# A helical minibinder for a Catenovulum gamma-glutamylcyclotransferase family protein

This site asks a binder to cover greasy side chains while also satisfying acidic groups and exposed backbone, which are costly to strip of water. The target is a gamma-glutamylcyclotransferase family protein from an unclassified Catenovulum, and the binder has 79 residues. All structures and binding effects here are computed, not measured.

Target: MTNIFTYGSLMYAPVWQTIVAGNYHSEPACLDGFIRYGVKNEEYPVVKPNPQAQTQGLIYFNVNSQDLTRLDIFEGEYYQRQTKNLVLAKGETIQADCYILKPDYYDISDNLDWSIQKFEQVGLQNFLAKYNGFNAIQSQ

Starting binder: QIQELKEQVKKVRAELKEIKANMASNPEEAKKQLEVIKPRLKELQKQLQSMAKSVDTFILTRRIRQLEYIVARLLERVQ

In silico complex, binder last:
């Protein structure tokens, strides 16, 4: 059982529910000391260390080992899953695992702020189109 | 079948790891190997697009796109 902090596409039900089978409680949380950037030619982000930055996201609680394996496979080559302290809205600190950009892949980042608003309005549909193929043609 | 595609993606991943490790000492061989892998990844994407949508096809599509980008990055470095 592991808490999972998400800060990109996995915050959104169409993506999360495609990957995991279980139902998990979630809450807003903040990851201090990391900055969220976009990935070149993709709609999903990464986080890199930056002591001056903070990244807002969601914690999903008590994710089972089967779903955790699916998440690890989905996230793929760029990330290392690491345990970090997260701050909840009430100010409590809790531990969760986070997908952190590996140093070997820092150059995949476009070094531009990854916009939640842009993702919600446009990026989510583009993301799903890239990974669903046939749906991209139909949703024109 | 989806299991065959999973094995092919795993094989490409292993090949890329080996190419990356040997790239400094033999950049011309690395370039040749990457030029072979590039169309192979495109063919895997075509096969996935023709299959019924599933958790596996969703995940593998993302994984292959990442591998395609890694190939492109390595080709740029060996030029």
């Amino acid at each position: 059982m592991t808490n999972i902090f998400t800060y990109g596409s996995l915050m959104y039900a169409p993506v999360w529910q495609t990957i995991v089978a279980g139902n998990y409680h979630s809450e807003p949380a903040c990851l201090d000391g990391f900055i969220r950037y976009g990935v070149k030619n993709e709609e999903y982000p990464v986080v890199k260390p930056n002591p001056q930055a903070q990244t807002q996201g969601l914690i999903y609680f008590n994710v089972n080992s089967q779903d955790l394996t699916r998440l690890d496979i989905f996230e793929g080559e760029y990330y290392q899953r690491q345990t970090k302290n997260l701050v909840l809205a009430k100010g409590e600190t809790i531990q969760a695992d986070c997908y952190i950009l590996k140093p070997d892949y820092y150059d995949i980042s476009d070094n531009l702020d990854w916009s939640i608003q842009k993702f919600e309005q446009v990026g989510l549909q583009n993301f799903l189109a890239k990974y669903n193929g046939f749906n991209a043609i139909q949703s024109q | 079948q989806i299991q065959e595609l999973k094995e092919q993606v795993k094989k490409v991943r292993a090949e890329l790891k080996e190419i990356k490790a040997n790239m400094a000492s033999n950049p011309e061989e690395a370039k040749k190997q990457l030029e072979v892998i590039k169309p192979r990844l495109k063919e895997l994407q075509k096969q996935l697009q023709s299959m019924a949508k599933s958790v596996d096809t969703f995940i593998l599509t993302r994984r292959i796109r990442q591998l395609e980008y890694i190939v492109a990055r390595l080709l740029e470095r060996v030029q």

The binder docks mainly through its third helix, which runs from the target's hydrophobic Ile19, Phe74 and Tyr131, past the Glu75–Tyr78 stretch, to Tyr105 and Asp107. Each mutant is made from and compared with the parent, the best design so far. Edits are always in the binder.

## The third helix and the loop before it

The first mutant combines Arg65Gln and Tyr69Trp. Arg65 pairs with target Glu42, near Lys130 and Tyr131, while Tyr69 rests on target Ile108. These edits are predicted to leave the binder binding less tightly. Gln65 keeps only target Tyr131, Trp69 moves to target Tyr78, and binder Arg62 and Arg63 lose backbone hydrogen bonds. The missing salt bridge or the bulkier ring could be responsible.

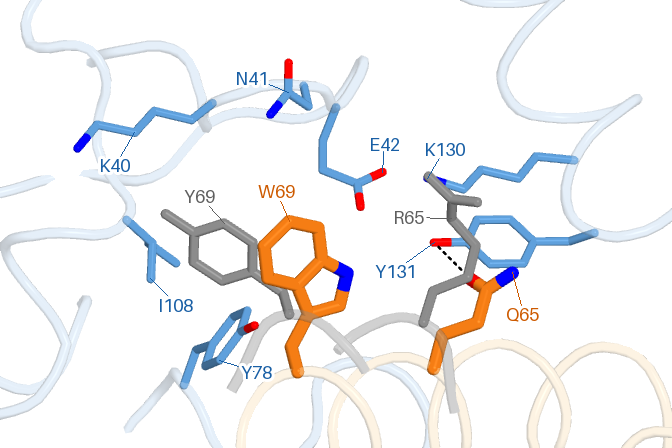
Arg65Gln and Tyr69Trp near target Glu42, Tyr78, Ile108 and Tyr131, with old side chains gray, new ones orange and target residues blue. Each close-up shows one of several predicted models, with close polar atoms joined by dashes; the description keeps to bonds found in a majority of the models.

Arg63Asn replaces a residue that hydrogen-bonds to the target's Ile73 backbone, touches Gly76 and pairs with Glu77. My read is a gain in predicted affinity. Asn63 keeps just the backbone bond, and binder Lys20 gains a hydrogen bond to target Tyr105. A short amide may make that backbone bond with less flexibility to give up. This becomes the parent.

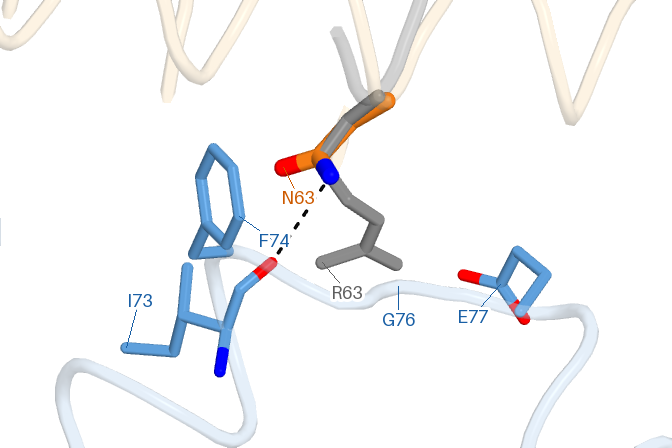
Arg63Asn beside target Ile73, Gly76 and Glu77.

Lys53Tyr alters a loop residue lying against target Asn132. The mutant's predicted grip is about the same as before. The ring touches the same asparagine and seems to add nothing, so Lys53 stays.

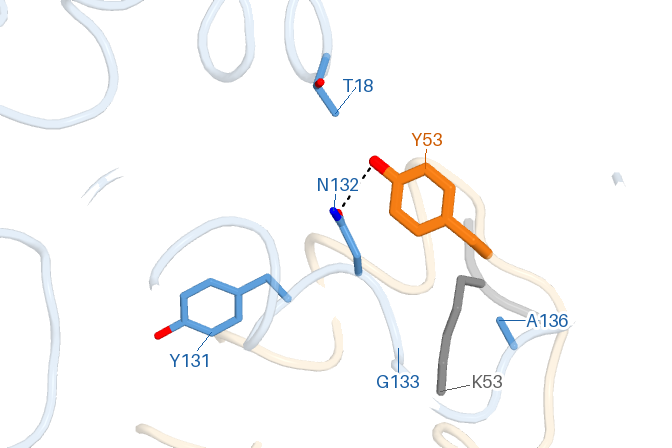
Lys53Tyr beside target Tyr131 and Asn132.

## The face opposite target Glu75–Tyr78

Gln66Asn shortens a side chain that hydrogen-bonds to target Tyr44 and the backbone of Glu75 and Glu77. With this edit, the binder is predicted to hold the target far less firmly. No reliable complex emerges. One methylene shorter, the amide probably cannot reach its partners.

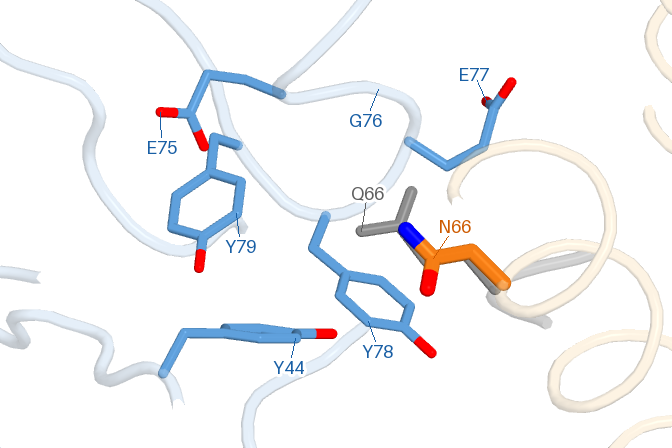
Gln66Asn among target Tyr44, Glu75, Glu77 and Tyr78.

Next come Ile19Leu, Asn63Arg and Ile70Met. Binder Ile19 has no lasting target contact, Asn63 bonds to the target's Ile73 backbone, and Ile70 nestles against target Glu77, Tyr78 and Tyr105. The trio is expected to impair binding severely. Leu19 stays out of contact, Arg63 regains the salt bridge but lacks the backbone bond, and Met70 touches only target Tyr105, which binder Lys20 releases. Undoing Arg63Asn likely explains part of the loss, and poorer packing at 70 may add to it.

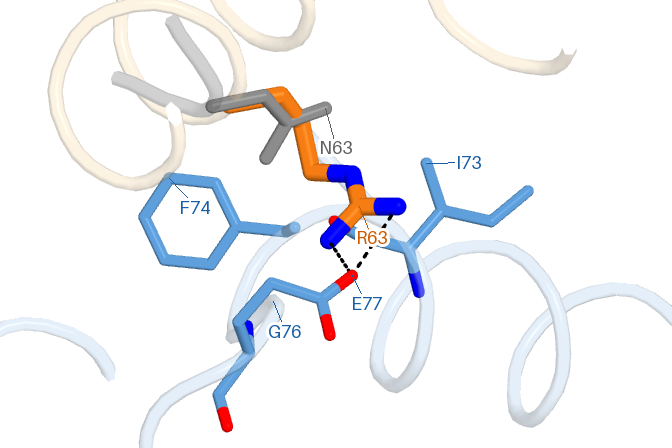
Asn63Arg beside target Ile73, Gly76 and Glu77.

Tyr69Arg and Ile70Thr change the residue on target Ile108 and its neighbor against Glu77, Tyr78 and Tyr105. Predicted recognition of the target is much poorer than in the parent. Arg69 and Thr70 hydrogen-bond to the target's Lys40 backbone and Tyr105, respectively, but position 70 leaves Glu77 and Tyr78, and binder Gln66 loses target Tyr44. The new polar contacts apparently cannot offset these losses.

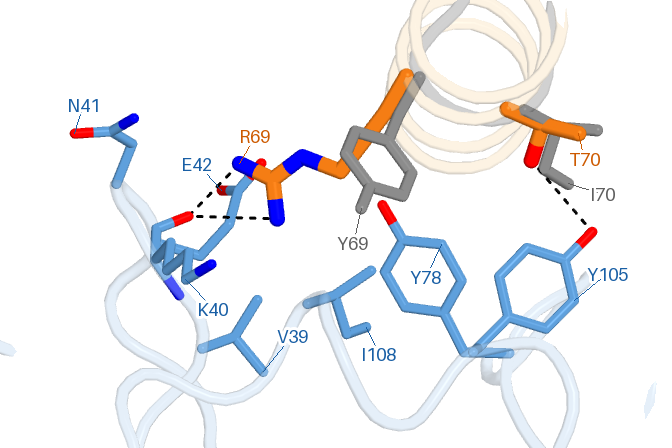
Tyr69Arg and Ile70Thr near target Lys40, Tyr78, Tyr105 and Ile108.

Tyr69His puts a smaller ring where tyrosine meets target Ile108. It is predicted to leave the binder binding more tightly. His69 only grazes target Tyr78, so the contacts do not explain the gain. The edit is carried forward.

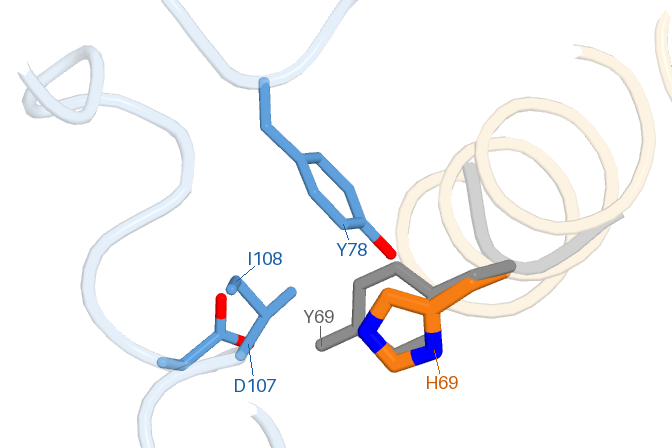
Tyr69His near target Tyr78 and Ile108.

Gln66Leu removes the amide that bonds to target Tyr44 and the Glu75 and Glu77 backbone. I read this as a large loss in computed affinity. The mutant has no dependable docking position. Leucine cannot hydrogen-bond through its side chain, and would likely bury those polar groups unsatisfied.

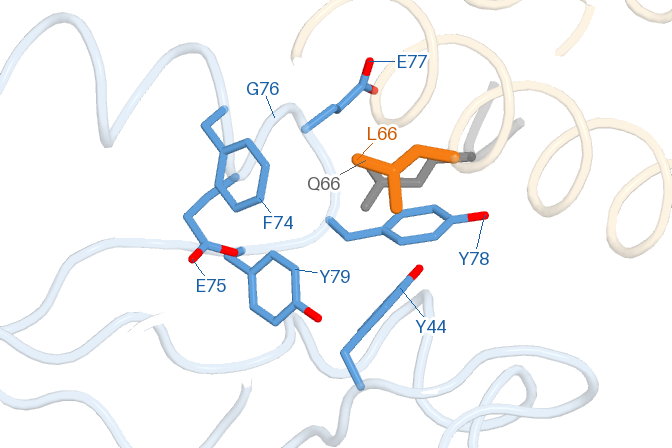
Gln66Leu among target Tyr44, Glu75, Glu77 and Tyr78.

Ile70Leu moves a methyl branch in the residue touching target Glu77, Tyr78 and Tyr105. The modelled grip is looser than before. Leu70 retains only Tyr105, and binder Lys20 loses its hydrogen bond to that tyrosine. Since the isomers are similarly greasy, shape seems to matter here.

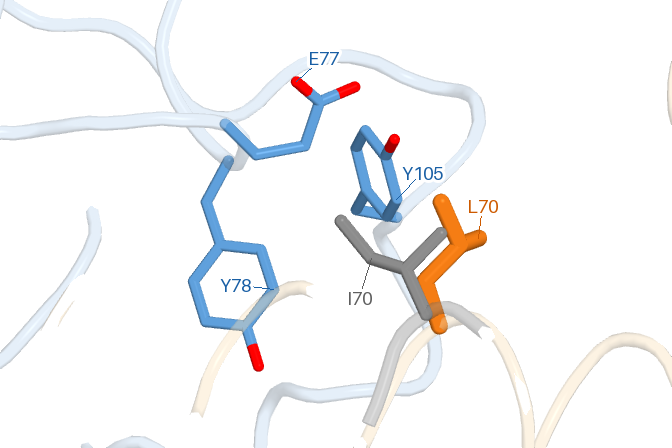
Ile70Leu against target Glu77, Tyr78 and Tyr105.

## The central helix and its flanks

Lys53His, Arg65Leu and Gln66Ser arrive together. Lys53 touches target Asn132 and Gly133, Arg65 engages target Asn41 and Glu42, and Gln66 makes its usual hydrogen bonds. The binder is expected to hold on far less firmly. No credible complex forms. Serine's short reach at 66 could be enough, though the edits are not separated.

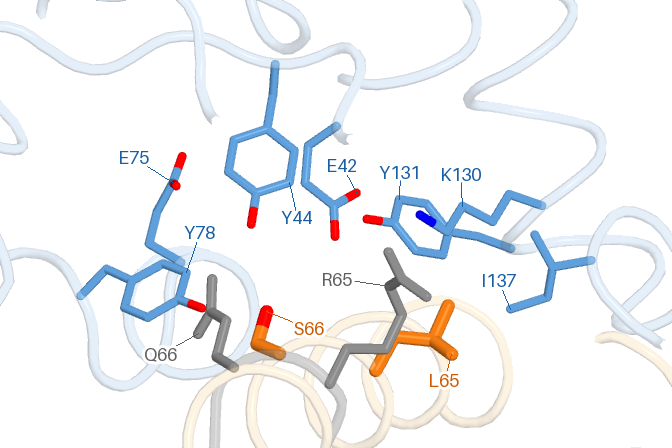
Arg65Leu and Gln66Ser near target Glu42, Tyr44, Glu75 and Tyr131.

Thr61Ser, Gln66His and Ile70Gln alter the contacts with target Tyr131, the Glu75 and Glu77 backbone, and the Tyr78/Tyr105 pair, respectively. Together they are predicted to impair binding greatly. The binder's placement becomes uncertain. Histidine may not reproduce the amide's geometry, and glutamine at 70 puts a polar group against aromatic rings.

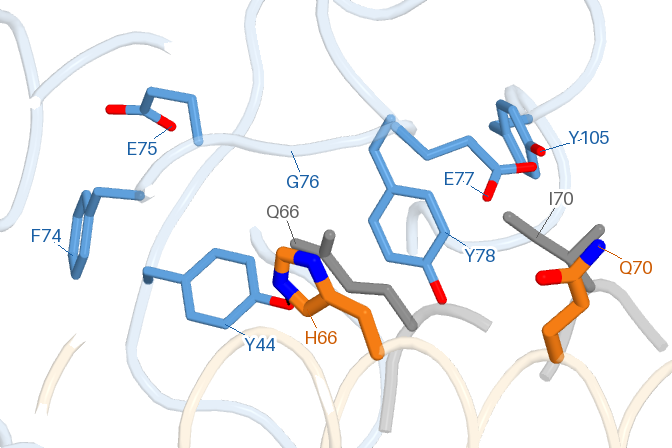
Gln66His and Ile70Gln near target Tyr44, Glu75, Tyr78 and Tyr105.

Arg13Tyr, Lys20Glu and Ile59Met span two helices. Arg13 pairs with target Glu77, Lys20 bonds to target Tyr105, and Ile59 sits on target Ile19, Ile73 and Phe74. Computed recognition falls far below the parent's. With no trustworthy structure, the cause is open, but removing positive charges and adding a negative one plausibly suits this acidic surface badly.

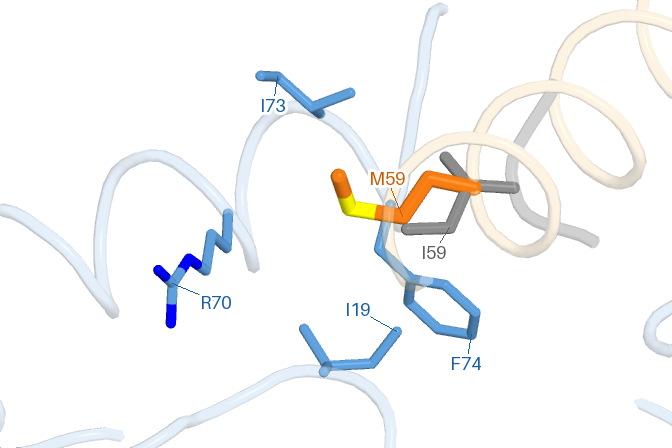
Ile59Met beside target Ile19, Arg70, Ile73 and Phe74.

Arg62Gln is paired with Gln66Asn. Arg62 forms a salt bridge with target Glu75 and bonds to the Phe74 and Glu75 backbone, beside Gln66's own hydrogen bonds. The pair is expected to leave the binder binding far less tightly. No convincing complex appears. Gln66Asn does this alone, so little is learned about position 62.

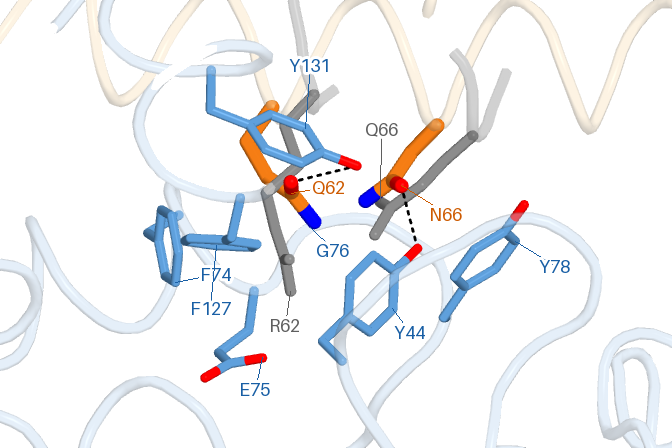
Arg62Gln and Gln66Asn near target Tyr44, Phe74 and Glu75.

## The two ends of the interface

His69Leu replaces the ring that grazes target Tyr78. My read is a loss in predicted affinity. Leu69 brushes target Glu42 and Tyr78, while binder Arg62 loses packing on target Glu75 and Arg65 loses its bond to the target's Asn41 backbone. A small polar ring may suit this partly charged edge better than a purely greasy group.

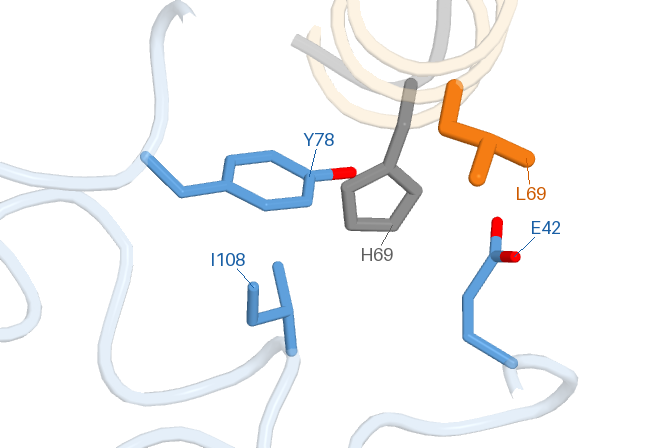
His69Leu near target Glu42, Tyr78 and Ile108.

Val55Gly and Arg62Ala trim a residue that skims target Thr18 and the arginine engaging target Tyr44, Phe74 and Glu75. The predicted grip is tighter than before. Ala62 packs on target Phe74 and Tyr131, binder Phe58 reaches target Val15, and binder Asp56 and Ile59 meet target Arg70. Less bulk may let the helix settle closer, outweighing the lost salt bridge and Gln66's lost bond to target Tyr44. Neither edit is tested alone, and both join the parent.

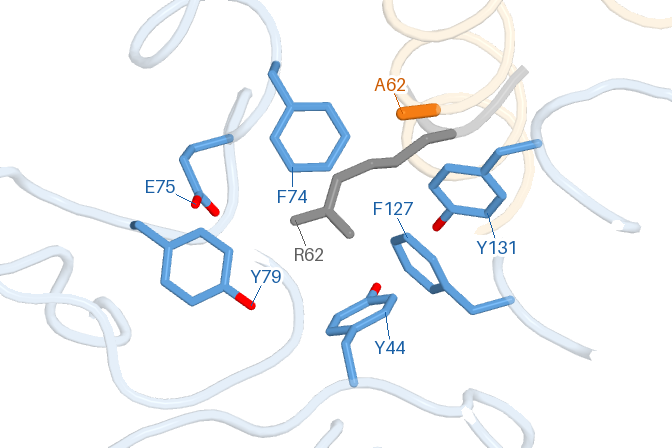
Arg62Ala beside target Phe74, Glu75 and Tyr131.

Lys20Arg and Phe58His follow. Lys20 now pairs with target Asp104, and Phe58 lies among target Val15, Thr18, Ile19, Phe74, Phe127, Leu128, Tyr131 and Asn132. The binder is predicted to hold the target less firmly. Arg20 finds the target's Asp104 backbone and Tyr105, and binder His69 gains hydrogen bonds, but His58 keeps only target Thr18. Vacating the hydrophobic pocket is the likelier cause.

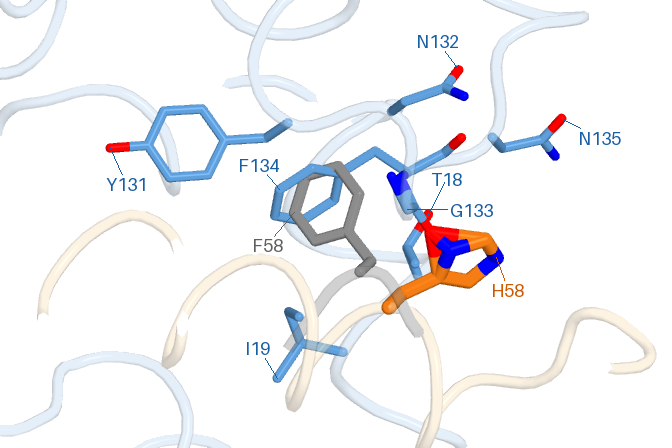
Phe58His near target Thr18, Ile19, Tyr131 and Asn132.

Lys53Arg, Leu67Ala and Arg73Asn change residues that respectively touch target Asn132, skim target Glu77, and engage target Asp104, Tyr105 and Asp107. The combination is predicted to improve binding. Arg53 brushes target Asn132 and Phe134, Ala67 has no lasting contact, and Asn73 hydrogen-bonds to target Asp107. Binder Lys17 and Lys20 pack against the target, while Arg13 loses its salt bridge. Smaller side chains may admit the first helix, though no edit can be credited individually. All three are kept.

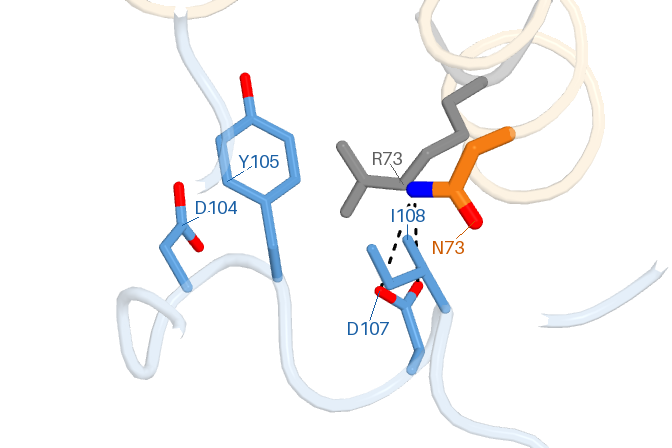
Arg73Asn near target Asp104, Tyr105 and Asp107.

## What the target wants

That last mutant is the best overall, with a confidently modelled interface and far better predicted binding than the start. It carries Lys53Arg, Val55Gly, Arg62Ala, Arg63Asn, Leu67Ala, Tyr69His and Arg73Asn.

Final binder: QIQELKEQVKKVRAELKEIKANMASNPEEAKKQLEVIKPRLKELQKQLQSMARSGDTFILTANIRQAEHIVANLLERVQ

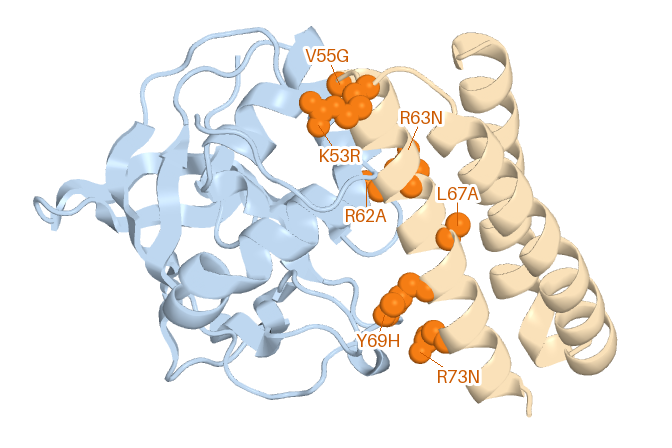
The final complex, target pale blue and binder pale orange, with side chains that differ from the start as orange spheres.

The predictions favor binder Gln66 most clearly, its amide reaching the target's Glu75 and Glu77 backbone. They also favor branched Ile70 against target Tyr78, and hydrophobic Phe58 and Ile59 on the patch around target Ile19 and Phe74, although those two are changed only alongside other edits.

Around this core, compact residues fare well: Asn63 for the target's Ile73 backbone, His69 by target Tyr78 and, within combined edits, Ala62 and Asn73. Binder Lys20, Arg65 and Arg77 complement target Asp104, Glu42 and Asp107, yet several predicted gains give up a salt bridge, so charge pairs alone are a poor guide. The predictions argue against shortening Gln66 or removing its amide, reshaping Ile70, putting leucine at 69 and, more tentatively, making position 58 polar or the first helix more acidic.